Side-chain swaps in a nanobody against a NifU C-terminal domain protein

The target is the bacterial NIF system FeS cluster assembly NifU C-terminal domain-containing protein.

Target sequence: MSDQSIPERINIILQEIRPFLLEDGGDVEFVNYEVDTNVAEIRLLGACKTCPMQLMTLRGGIERFILAGIPEIKRVESVR

Starting nanobody, numbered sequentially rather than by an antibody scheme: QVQLQESGGGLVQAGGSLRLSCAASRSVRLIYPGNWYRQPPGMQRELVATIVFNVRIEYADSVKGRFTISRDRARNTVYLQMNSLKPEDTGVYYCNAFVITGSLTDTGNYWGQGTQVTVSS

The two are predicted to dock like this:
Amino acid sequence: MSDQSIPERINIILQEIRPFLLEDGGDVEFVNYEVDTNVAEIRLLGACKTCPMQLMTLRGGIERFILAGIPEIKRVESVR
Amino acid sequence: QVQLQESGGGLVQAGGSLRLSCAASRSVRLIYPGNWYRQPPGMQRELVATIVFNVRIEYADSVKGRFTISRDRARNTVYLQMNSLKPEDTGVYYCNAFVITGSLTDTGNYWGQGTQVTVSS
């Protein structure tokens, strides 16, 4: 049986979407998961700050994927 | 504009199998998460199965052990393999998914038009 921690599951999702970010000159990295508040923190890198791809400009895209895959998480924050 | 299209429905005898497919009407970057719903005659639409990458796969209790949801990443297609079908599995099956395109206006959540599944005794 595979027991994946929340951070491990976040990283799996981020690795699945990274190829699309990299095509546009951007990237994403996992920063932290706060257990007490159930908040995941990520960092957008490179051209993703002005990325034209809707998935990447957003709270909506990346957060949607993470929340859909990991119901325990309440929200996702982007950090600098 | 993107449309999700289901296929694979039809008439089958109880105990039989069907495989439903859901694909976008045109090339897209991602089709995720993938969901299958069904609406039995005279009843409300109900969630049957959900797949989100390889981190979450869930089924309604009524289909566990008989149905398998899967995704072909290369073809951006979501499948529902339905085995050991029963008359109570009869209904219209709908695909629901979030679709990523190269266009901001076309990225979003979509439903297919539905495919009829009829299981005779």

Every structure and ranking here comes from computational prediction, not from an experiment.

The first mutant combines p.Tyr32Pro in CDR1 with p.Arg56Tyr in CDR2. Binder Tyr32 lies against target Phe65 and hydrogen-bonds to its backbone, while binder Arg56 bonds to the backbone of target Ala68 and rests on Gly69 and Pro71. The mutant ranks lower than the starting design, which remains the baseline. Pro32 still meets Phe65 and Tyr56 meets Gly69, but the hydrogen bonds and the Pro71 contact are gone, so either swap could be responsible.

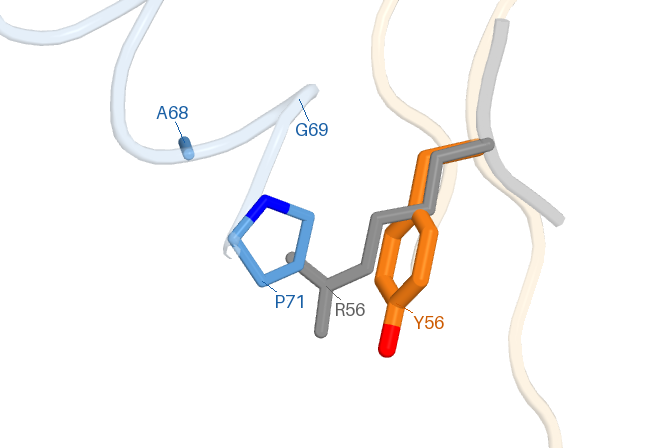
The p.Arg56Tyr swap beside target Ala68, Gly69 and Pro71, with the old side chain gray, the new one orange and target residues blue. Throughout, dashed lines are the polar contacts of just the one model drawn; the text goes by what most predictions agree on, which may be fewer bonds.

Next come p.Phe53Arg and p.Val55Ser, both in CDR2. Phe53 touches target Ile13, Glu16 and Phe65, and Val55 sits among target Arg9, Ile12, Ile13 and Gly69. The modelled interface deteriorates sharply, and the nanobody can no longer be placed reliably. Charged and polar side chains probably suit this largely hydrophobic helical surface poorly.

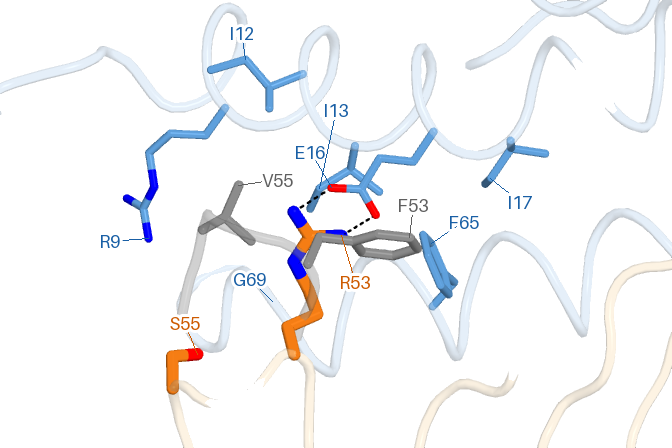
The p.Phe53Arg and p.Val55Ser swaps among target Arg9, Ile12, Ile13, Glu16 and Phe65.

Another mutant pairs p.Phe53His with p.Leu104Thr, changing the ring beside target Ile13 and Phe65 and a CDR3 leucine that touches target Gln54. It ranks far lower, with no dependable binding arrangement to inspect. Both swaps make a hydrophobic side chain more polar, a plausible cause that cannot be pinned on either alone.

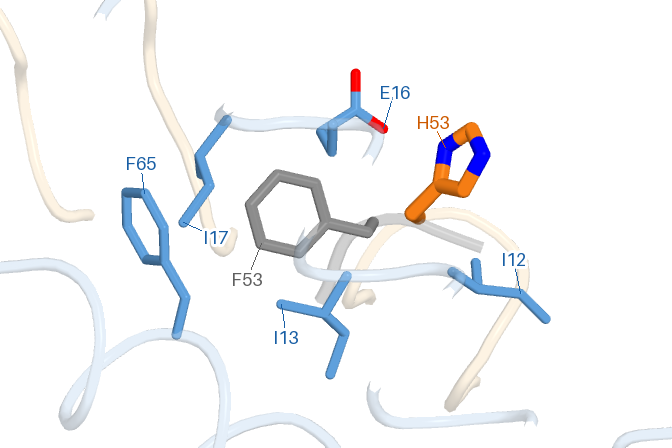
The p.Phe53His swap near target Ile13, Glu16, Ile17 and Phe65.

On its own, p.Arg56Ile replaces the CDR2 arginine that reaches the backbone of target Ala68. The ranking drops steeply, and the position of the nanobody becomes uncertain. Isoleucine is shorter, branches near the backbone and cannot donate a side-chain hydrogen bond, so both shape and bonding may matter here.

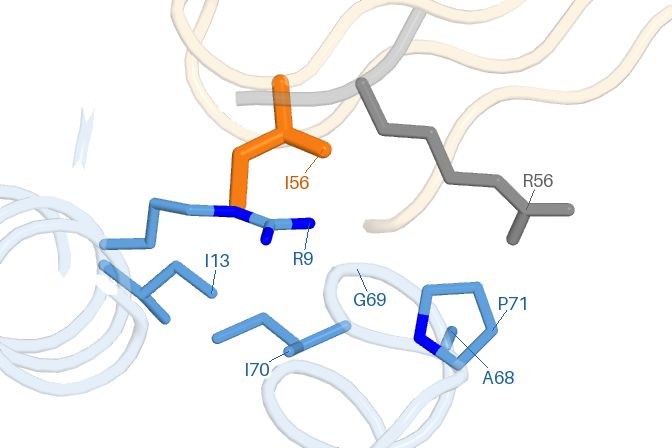
The p.Arg56Ile swap with target Ala68, Gly69, Ile70 and Pro71.

In CDR3, p.Phe98His comes with p.Thr101Leu. Phe98 lies against target Arg64 and Phe65, while Thr101 only grazes target Met53. The modelled interface improves, and both swaps enter the baseline. His98 just brushes Arg64 and Leu101 has no lasting contact, but the nanobody settles differently. Binder Phe53 gains target Ile17, binder Leu104 gains target Phe20 and Leu21, and binder Arg29 loses its salt bridge to target Asp24. The benefit probably comes from this hydrophobic repacking, though which swap drives it is unknown.

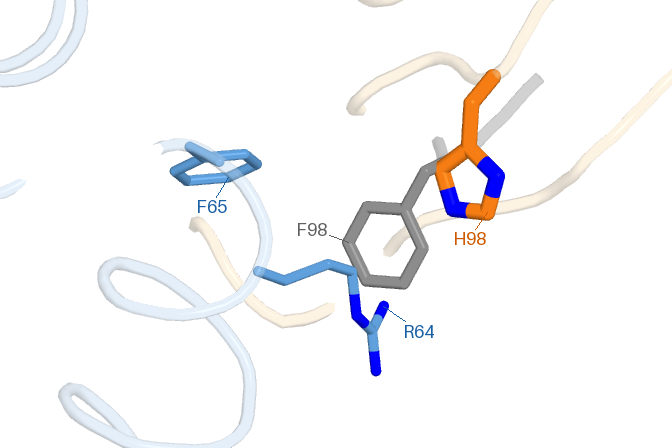
The p.Phe98His swap next to target Arg64 and Phe65.

The following mutant carries p.Leu30Ile and p.Arg56Ser. Leu30 in CDR1 leans on target Phe20, and Arg56 still bonds to target Ala68. This pair ranks well below the baseline. The nanobody moves, Ile30 has no persistent contact, and Ser56 only skims target Gly69. Serine is probably too short to replace arginine, although the altered branching at position 30 may contribute.

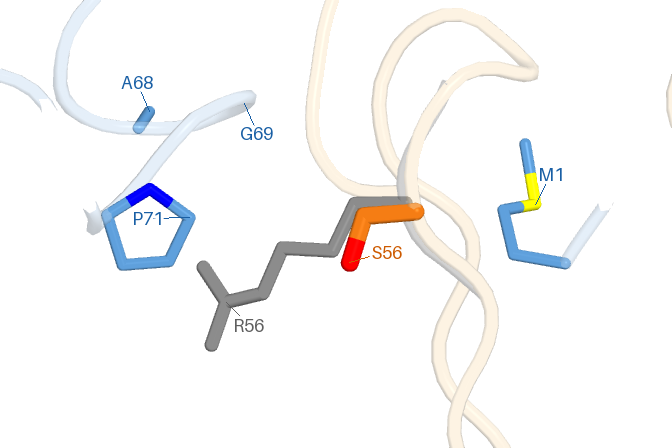
The p.Arg56Ser swap near target Ala68, Gly69 and Pro71.

The CDR1 swap p.Arg29Val removes an arginine that touches target Phe20 and now forms a salt bridge with target Glu23. The ranking is essentially unchanged, so Arg29 stays. Valine keeps the Phe20 contact, and binder Arg73, Leu104 and Thr105 gain packing against target Glu16, Leu58 and Thr57, respectively. The salt bridge may be worth little, or these gains may offset its loss.

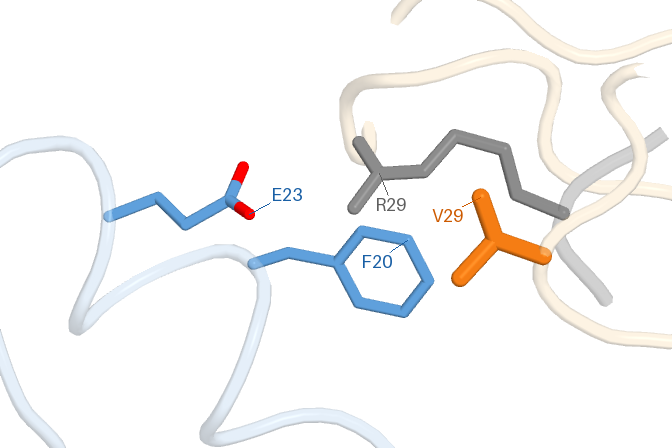
The p.Arg29Val swap beside target Phe20 and Glu23.

With p.Tyr32Asn and p.Val55Ile, the binder changes its ring on target Phe65 and its valine among target Arg9, Ile12, Ile13 and Gly69. The modelled interface deteriorates. Ile55 keeps all of valine's partners, whereas Asn32 hardly reaches Phe65. New contacts from binder His98 to target Arg64 and Phe65, and from binder Thr105 to target Thr57, do not compensate. Lost aromatic packing is a reasonable suspect, but the larger isoleucine may also cost something.

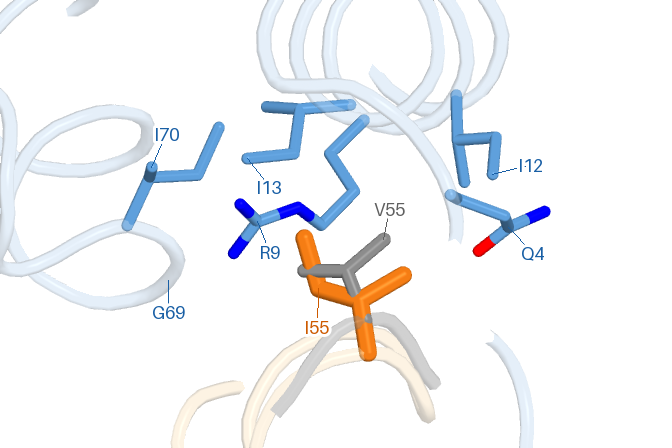
The p.Val55Ile swap among target Arg9, Ile12, Ile13 and Gly69.

A single swap, p.Val55Tyr, puts an aromatic ring in that same valine site between target Ile13 and Gly69. The mutant ranks much lower. Tyr55 retains only target Ile12, and neighbouring binder Phe53 loses target Ile17. The ring seems too bulky for the recess, disturbing the packing of the loop around it.

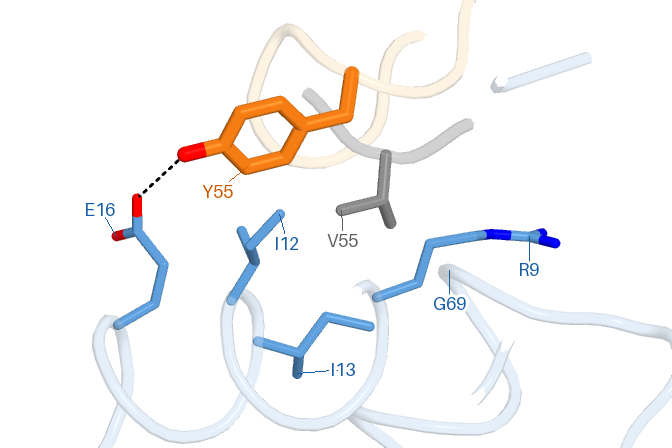
The p.Val55Tyr swap with target Arg9, Ile12, Ile13, Glu16 and Gly69.

In p.Thr107Val, a CDR3 threonine that hydrogen-bonds to target Arg64 trades its hydroxyl for a methyl group. The modelled interface holds about level, and the baseline keeps threonine. Val107 makes no consistent contact, and binder Phe53 loses target Ile17, suggesting that neither the hydrogen bond nor that particular contact is decisive.

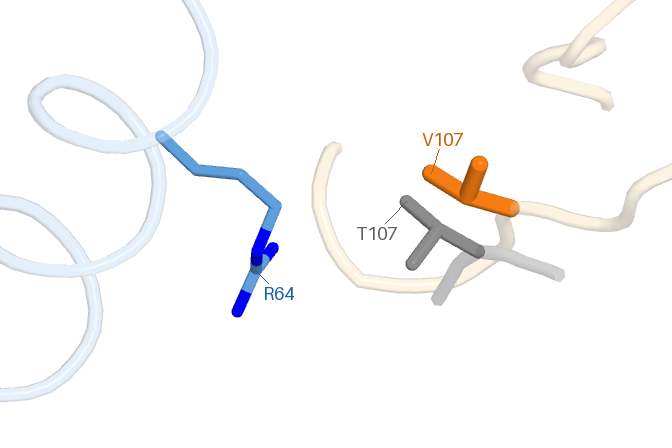
The p.Thr107Val swap next to target Arg64.

Then p.Leu30Tyr joins p.Val55Gln, replacing the leucine on target Phe20 and the valine beside target Ile12 and Ile13. A large fall in rank follows. Tyr30 has no stable partner, and Gln55 touches and hydrogen-bonds to target Arg9 but gives up Ile12, Ile13 and Gly69. Binder Phe53 also loses target Ile17, while binder Thr105 picks up target Thr57. The new polar bond appears a poor exchange for the nonpolar packing lost at both sites.

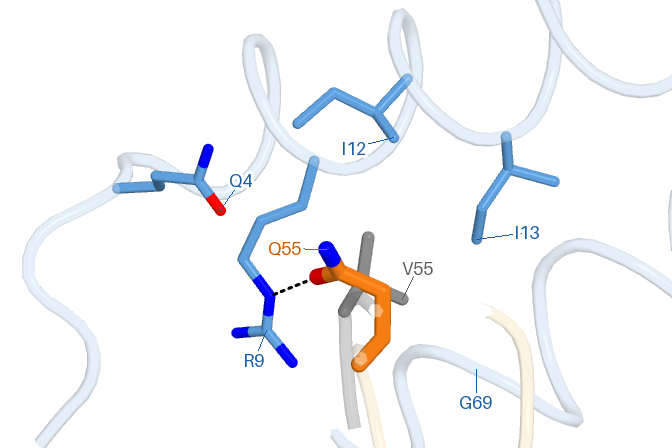
The p.Val55Gln swap near target Arg9, Ile12, Ile13 and Gly69.

Now p.Phe53His appears alone, where the baseline phenylalanine contacts target Ile13, Glu16, Ile17 and Phe65. It ranks lower. His53 keeps Ile13 and forms a hydrogen bond to Glu16, but loses Ile17 and Phe65. The site seems to prefer a larger, hydrophobic ring even when a polar one finds a bonding partner.

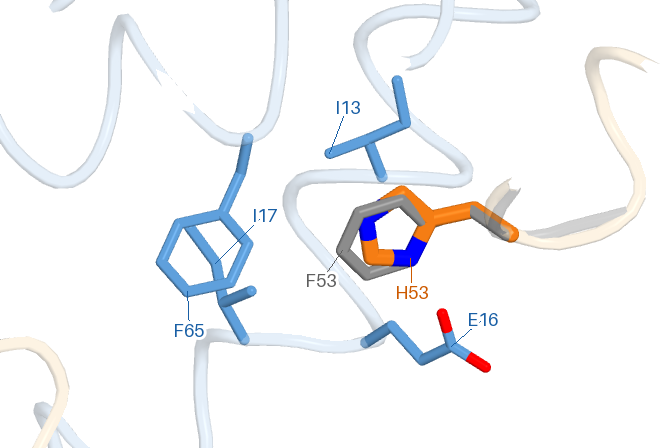
The p.Phe53His swap among target Ile13, Glu16, Ile17 and Phe65.

Within CDR2, p.Val52Pro is combined with p.Arg56Tyr. Val52 rests on target Ala68 and Gly69, the same helix end that Arg56 hydrogen-bonds to. The modelled interface deteriorates severely, leaving no trustworthy placement. Proline may distort the start of the loop, on top of the removal of arginine's hydrogen bond.

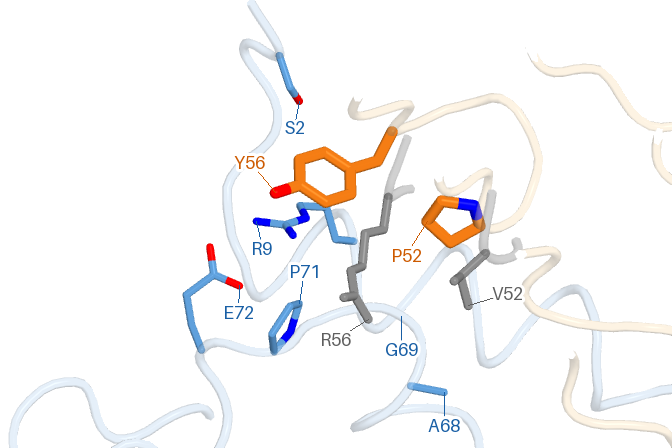
The p.Arg56Tyr and p.Val52Pro swaps near target Ala68, Gly69 and Pro71.

The swaps p.Val52Gly and p.Leu104Val shorten side chains in CDR2 and CDR3. Val52 covers target Ala68 and Gly69, while Leu104 reaches target Ile17, Phe20, Leu21 and Phe65. This mutant ranks far below the baseline, and its binding geometry is unresolved. Either hydrophobic site may be left underfilled, and glycine could also loosen CDR2.

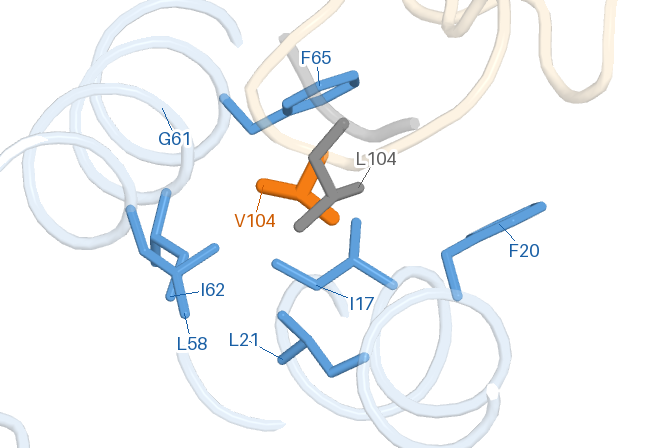
The p.Leu104Val swap with target Ile17, Phe20, Leu21 and Phe65.

Another pairing is p.Ile31Val in CDR1 with p.Gly102Phe in CDR3. Ile31 has no regular target contact, and Gly102 only brushes target Phe20. The mutant ranks higher and becomes the baseline. Val31 likewise has no regular partner and Phe102 still only brushes Phe20, so the contacts do not explain the gain.

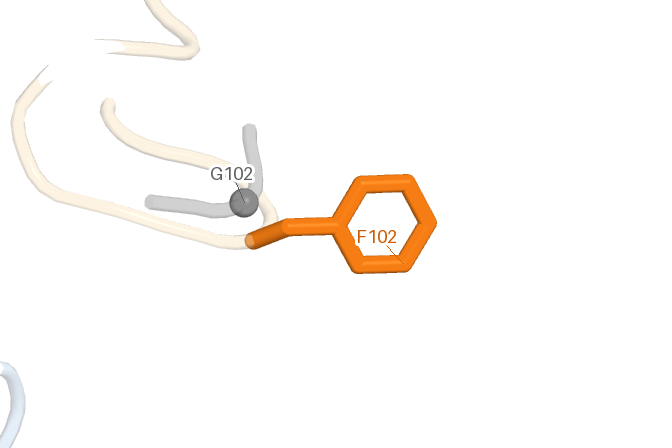
The p.Gly102Phe swap, with no target residue close enough to draw.

The reversal p.Phe102Gly removes the ring that grazes target Phe20 while leaving Val31 in place. It ranks about the same, and the baseline retains Phe102. Glycine makes the same marginal contact. The ring therefore looks dispensable, which points tentatively to Val31 as the source of the preceding gain, perhaps through the shape of CDR1.

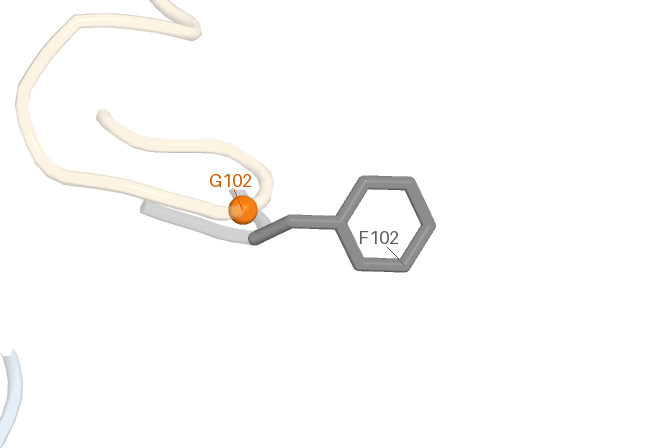
The p.Phe102Gly swap, with no target residue near enough to show.

Next, p.Tyr32Met accompanies p.Val52Leu. In this baseline Tyr32 lies on target Phe65 and hydrogen-bonds to target Arg64, while Val52 touches target Ala68 and Gly69. The modelled interface deteriorates greatly. Met32 loses the bond and scarcely meets Phe65, and Leu52 keeps valine's partners while adding target Ile13. Binder Leu30 and His98 gain Phe65, His98 also gains Arg64, and binder Phe53 loses target Ile17. The missing ring, crowding by leucine, or both could outweigh the added contacts.

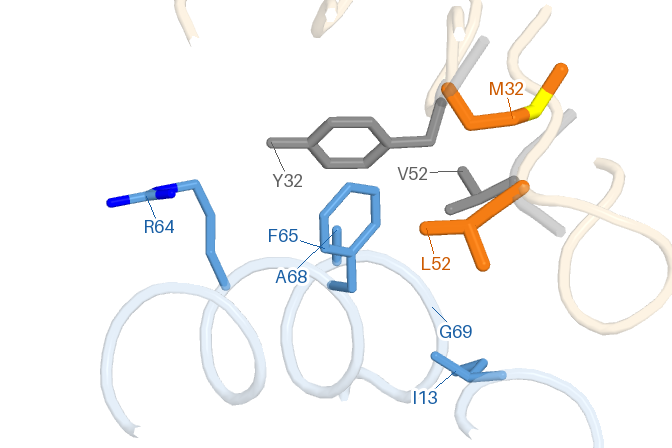
The p.Val52Leu and p.Tyr32Met swaps among target Ile13, Arg64, Phe65, Ala68 and Gly69.

The swap p.Pro33Glu changes a CDR1 proline that has no sustained contact with the target. The modelled interface improves, and Glu33 is carried forward. Glutamate has no sustained contact either, but binder Thr107 gains target Phe65, and framework Arg73 loses its salt bridge to target Glu16. The effect looks indirect, possibly from releasing proline's constraint on the backbone, though the contacts do not establish a cause.

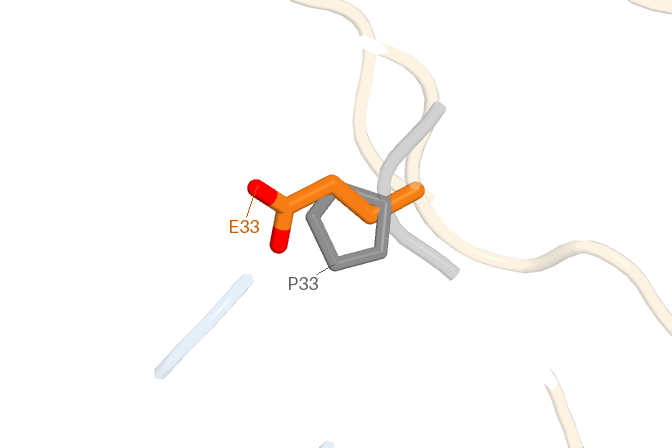
The p.Pro33Glu swap, with no target residue within drawing range.

In p.Arg29Tyr with p.Val55Met, the outgoing arginine touches target Phe20 and pairs with Glu23, and the valine sits among target Arg9, Ile12, Ile13 and Gly69. The mutant ranks much lower. Tyr29 keeps Phe20 without the salt bridge, and Met55 adds target Ile70 to valine's partners. Binder Arg73 regains its bridge to target Glu16, and binder Leu104 and Thr105 gain target Ile62 and Thr57, respectively. The contacts alone do not explain the drop. Since p.Arg29Val loses the same bridge without penalty, an awkward fit of methionine or tyrosine seems the likelier cause.

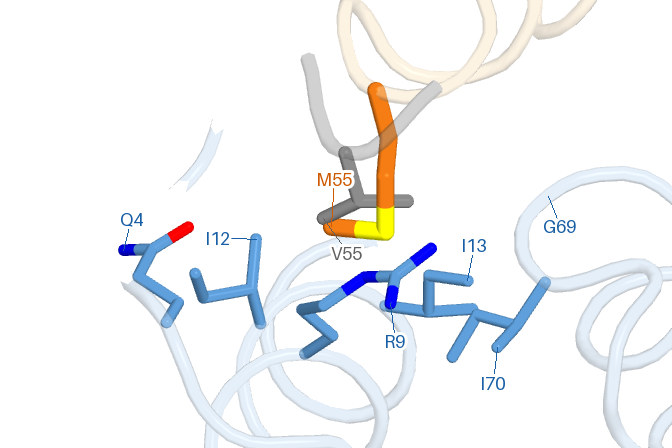
The p.Val55Met swap beside target Arg9, Ile12, Ile13, Gly69 and Ile70.

The best design overall carries p.Ile31Val, p.Pro33Glu, p.Phe98His, p.Thr101Leu and p.Gly102Phe. It ranks far higher than the starting nanobody, and its interface is predicted with confidence.

Final sequence: QVQLQESGGGLVQAGGSLRLSCAASRSVRLVYEGNWYRQPPGMQRELVATIVFNVRIEYADSVKGRFTISRDRARNTVYLQMNSLKPEDTGVYYCNAHVILFSLTDTGNYWGQGTQVTVSS

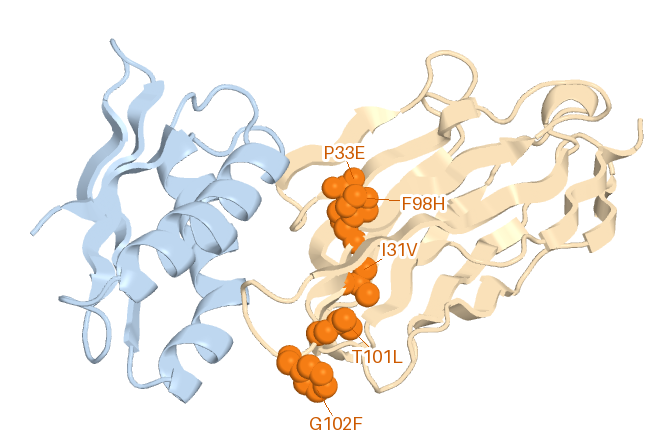
The whole final complex, with the target pale blue, the binder pale orange and side chains that differ from the start as orange spheres.

The predictions favor a binder that covers this target's hydrophobic helical face with closely fitting side chains. In CDR2, that means a nonpolar aromatic Phe53 against target Ile13, Glu16, Ile17 and Phe65, a compact Val55 among target Arg9, Ile12, Ile13 and Gly69, and Arg56 reaching the backbone of target Ala68. Single swaps support each of these choices. Paired swaps suggest, less firmly, keeping small Val52 on target Ala68 and Gly69, Leu30 on target Phe20, aromatic Tyr32 on target Phe65, and a full-length Leu104 against target Ile17, Phe20, Leu21 and Phe65. Binder Ile100 also covers target Phe20 and Phe65, and framework Arg71 pairs with target Glu16, but neither is tested.

The modelled interface tolerates losing either the salt bridge from binder Arg29 to target Glu23 or the hydrogen bond from binder Thr107 to target Arg64. Its gains come from swaps whose new side chains make little or no direct contact, so the loop positions around the core look like the place to vary. Within the core, the predictions argue against a bulky residue at binder position 55, a shorter replacement for Arg56, and any trade of hydrophobic packing for a new hydrogen bond.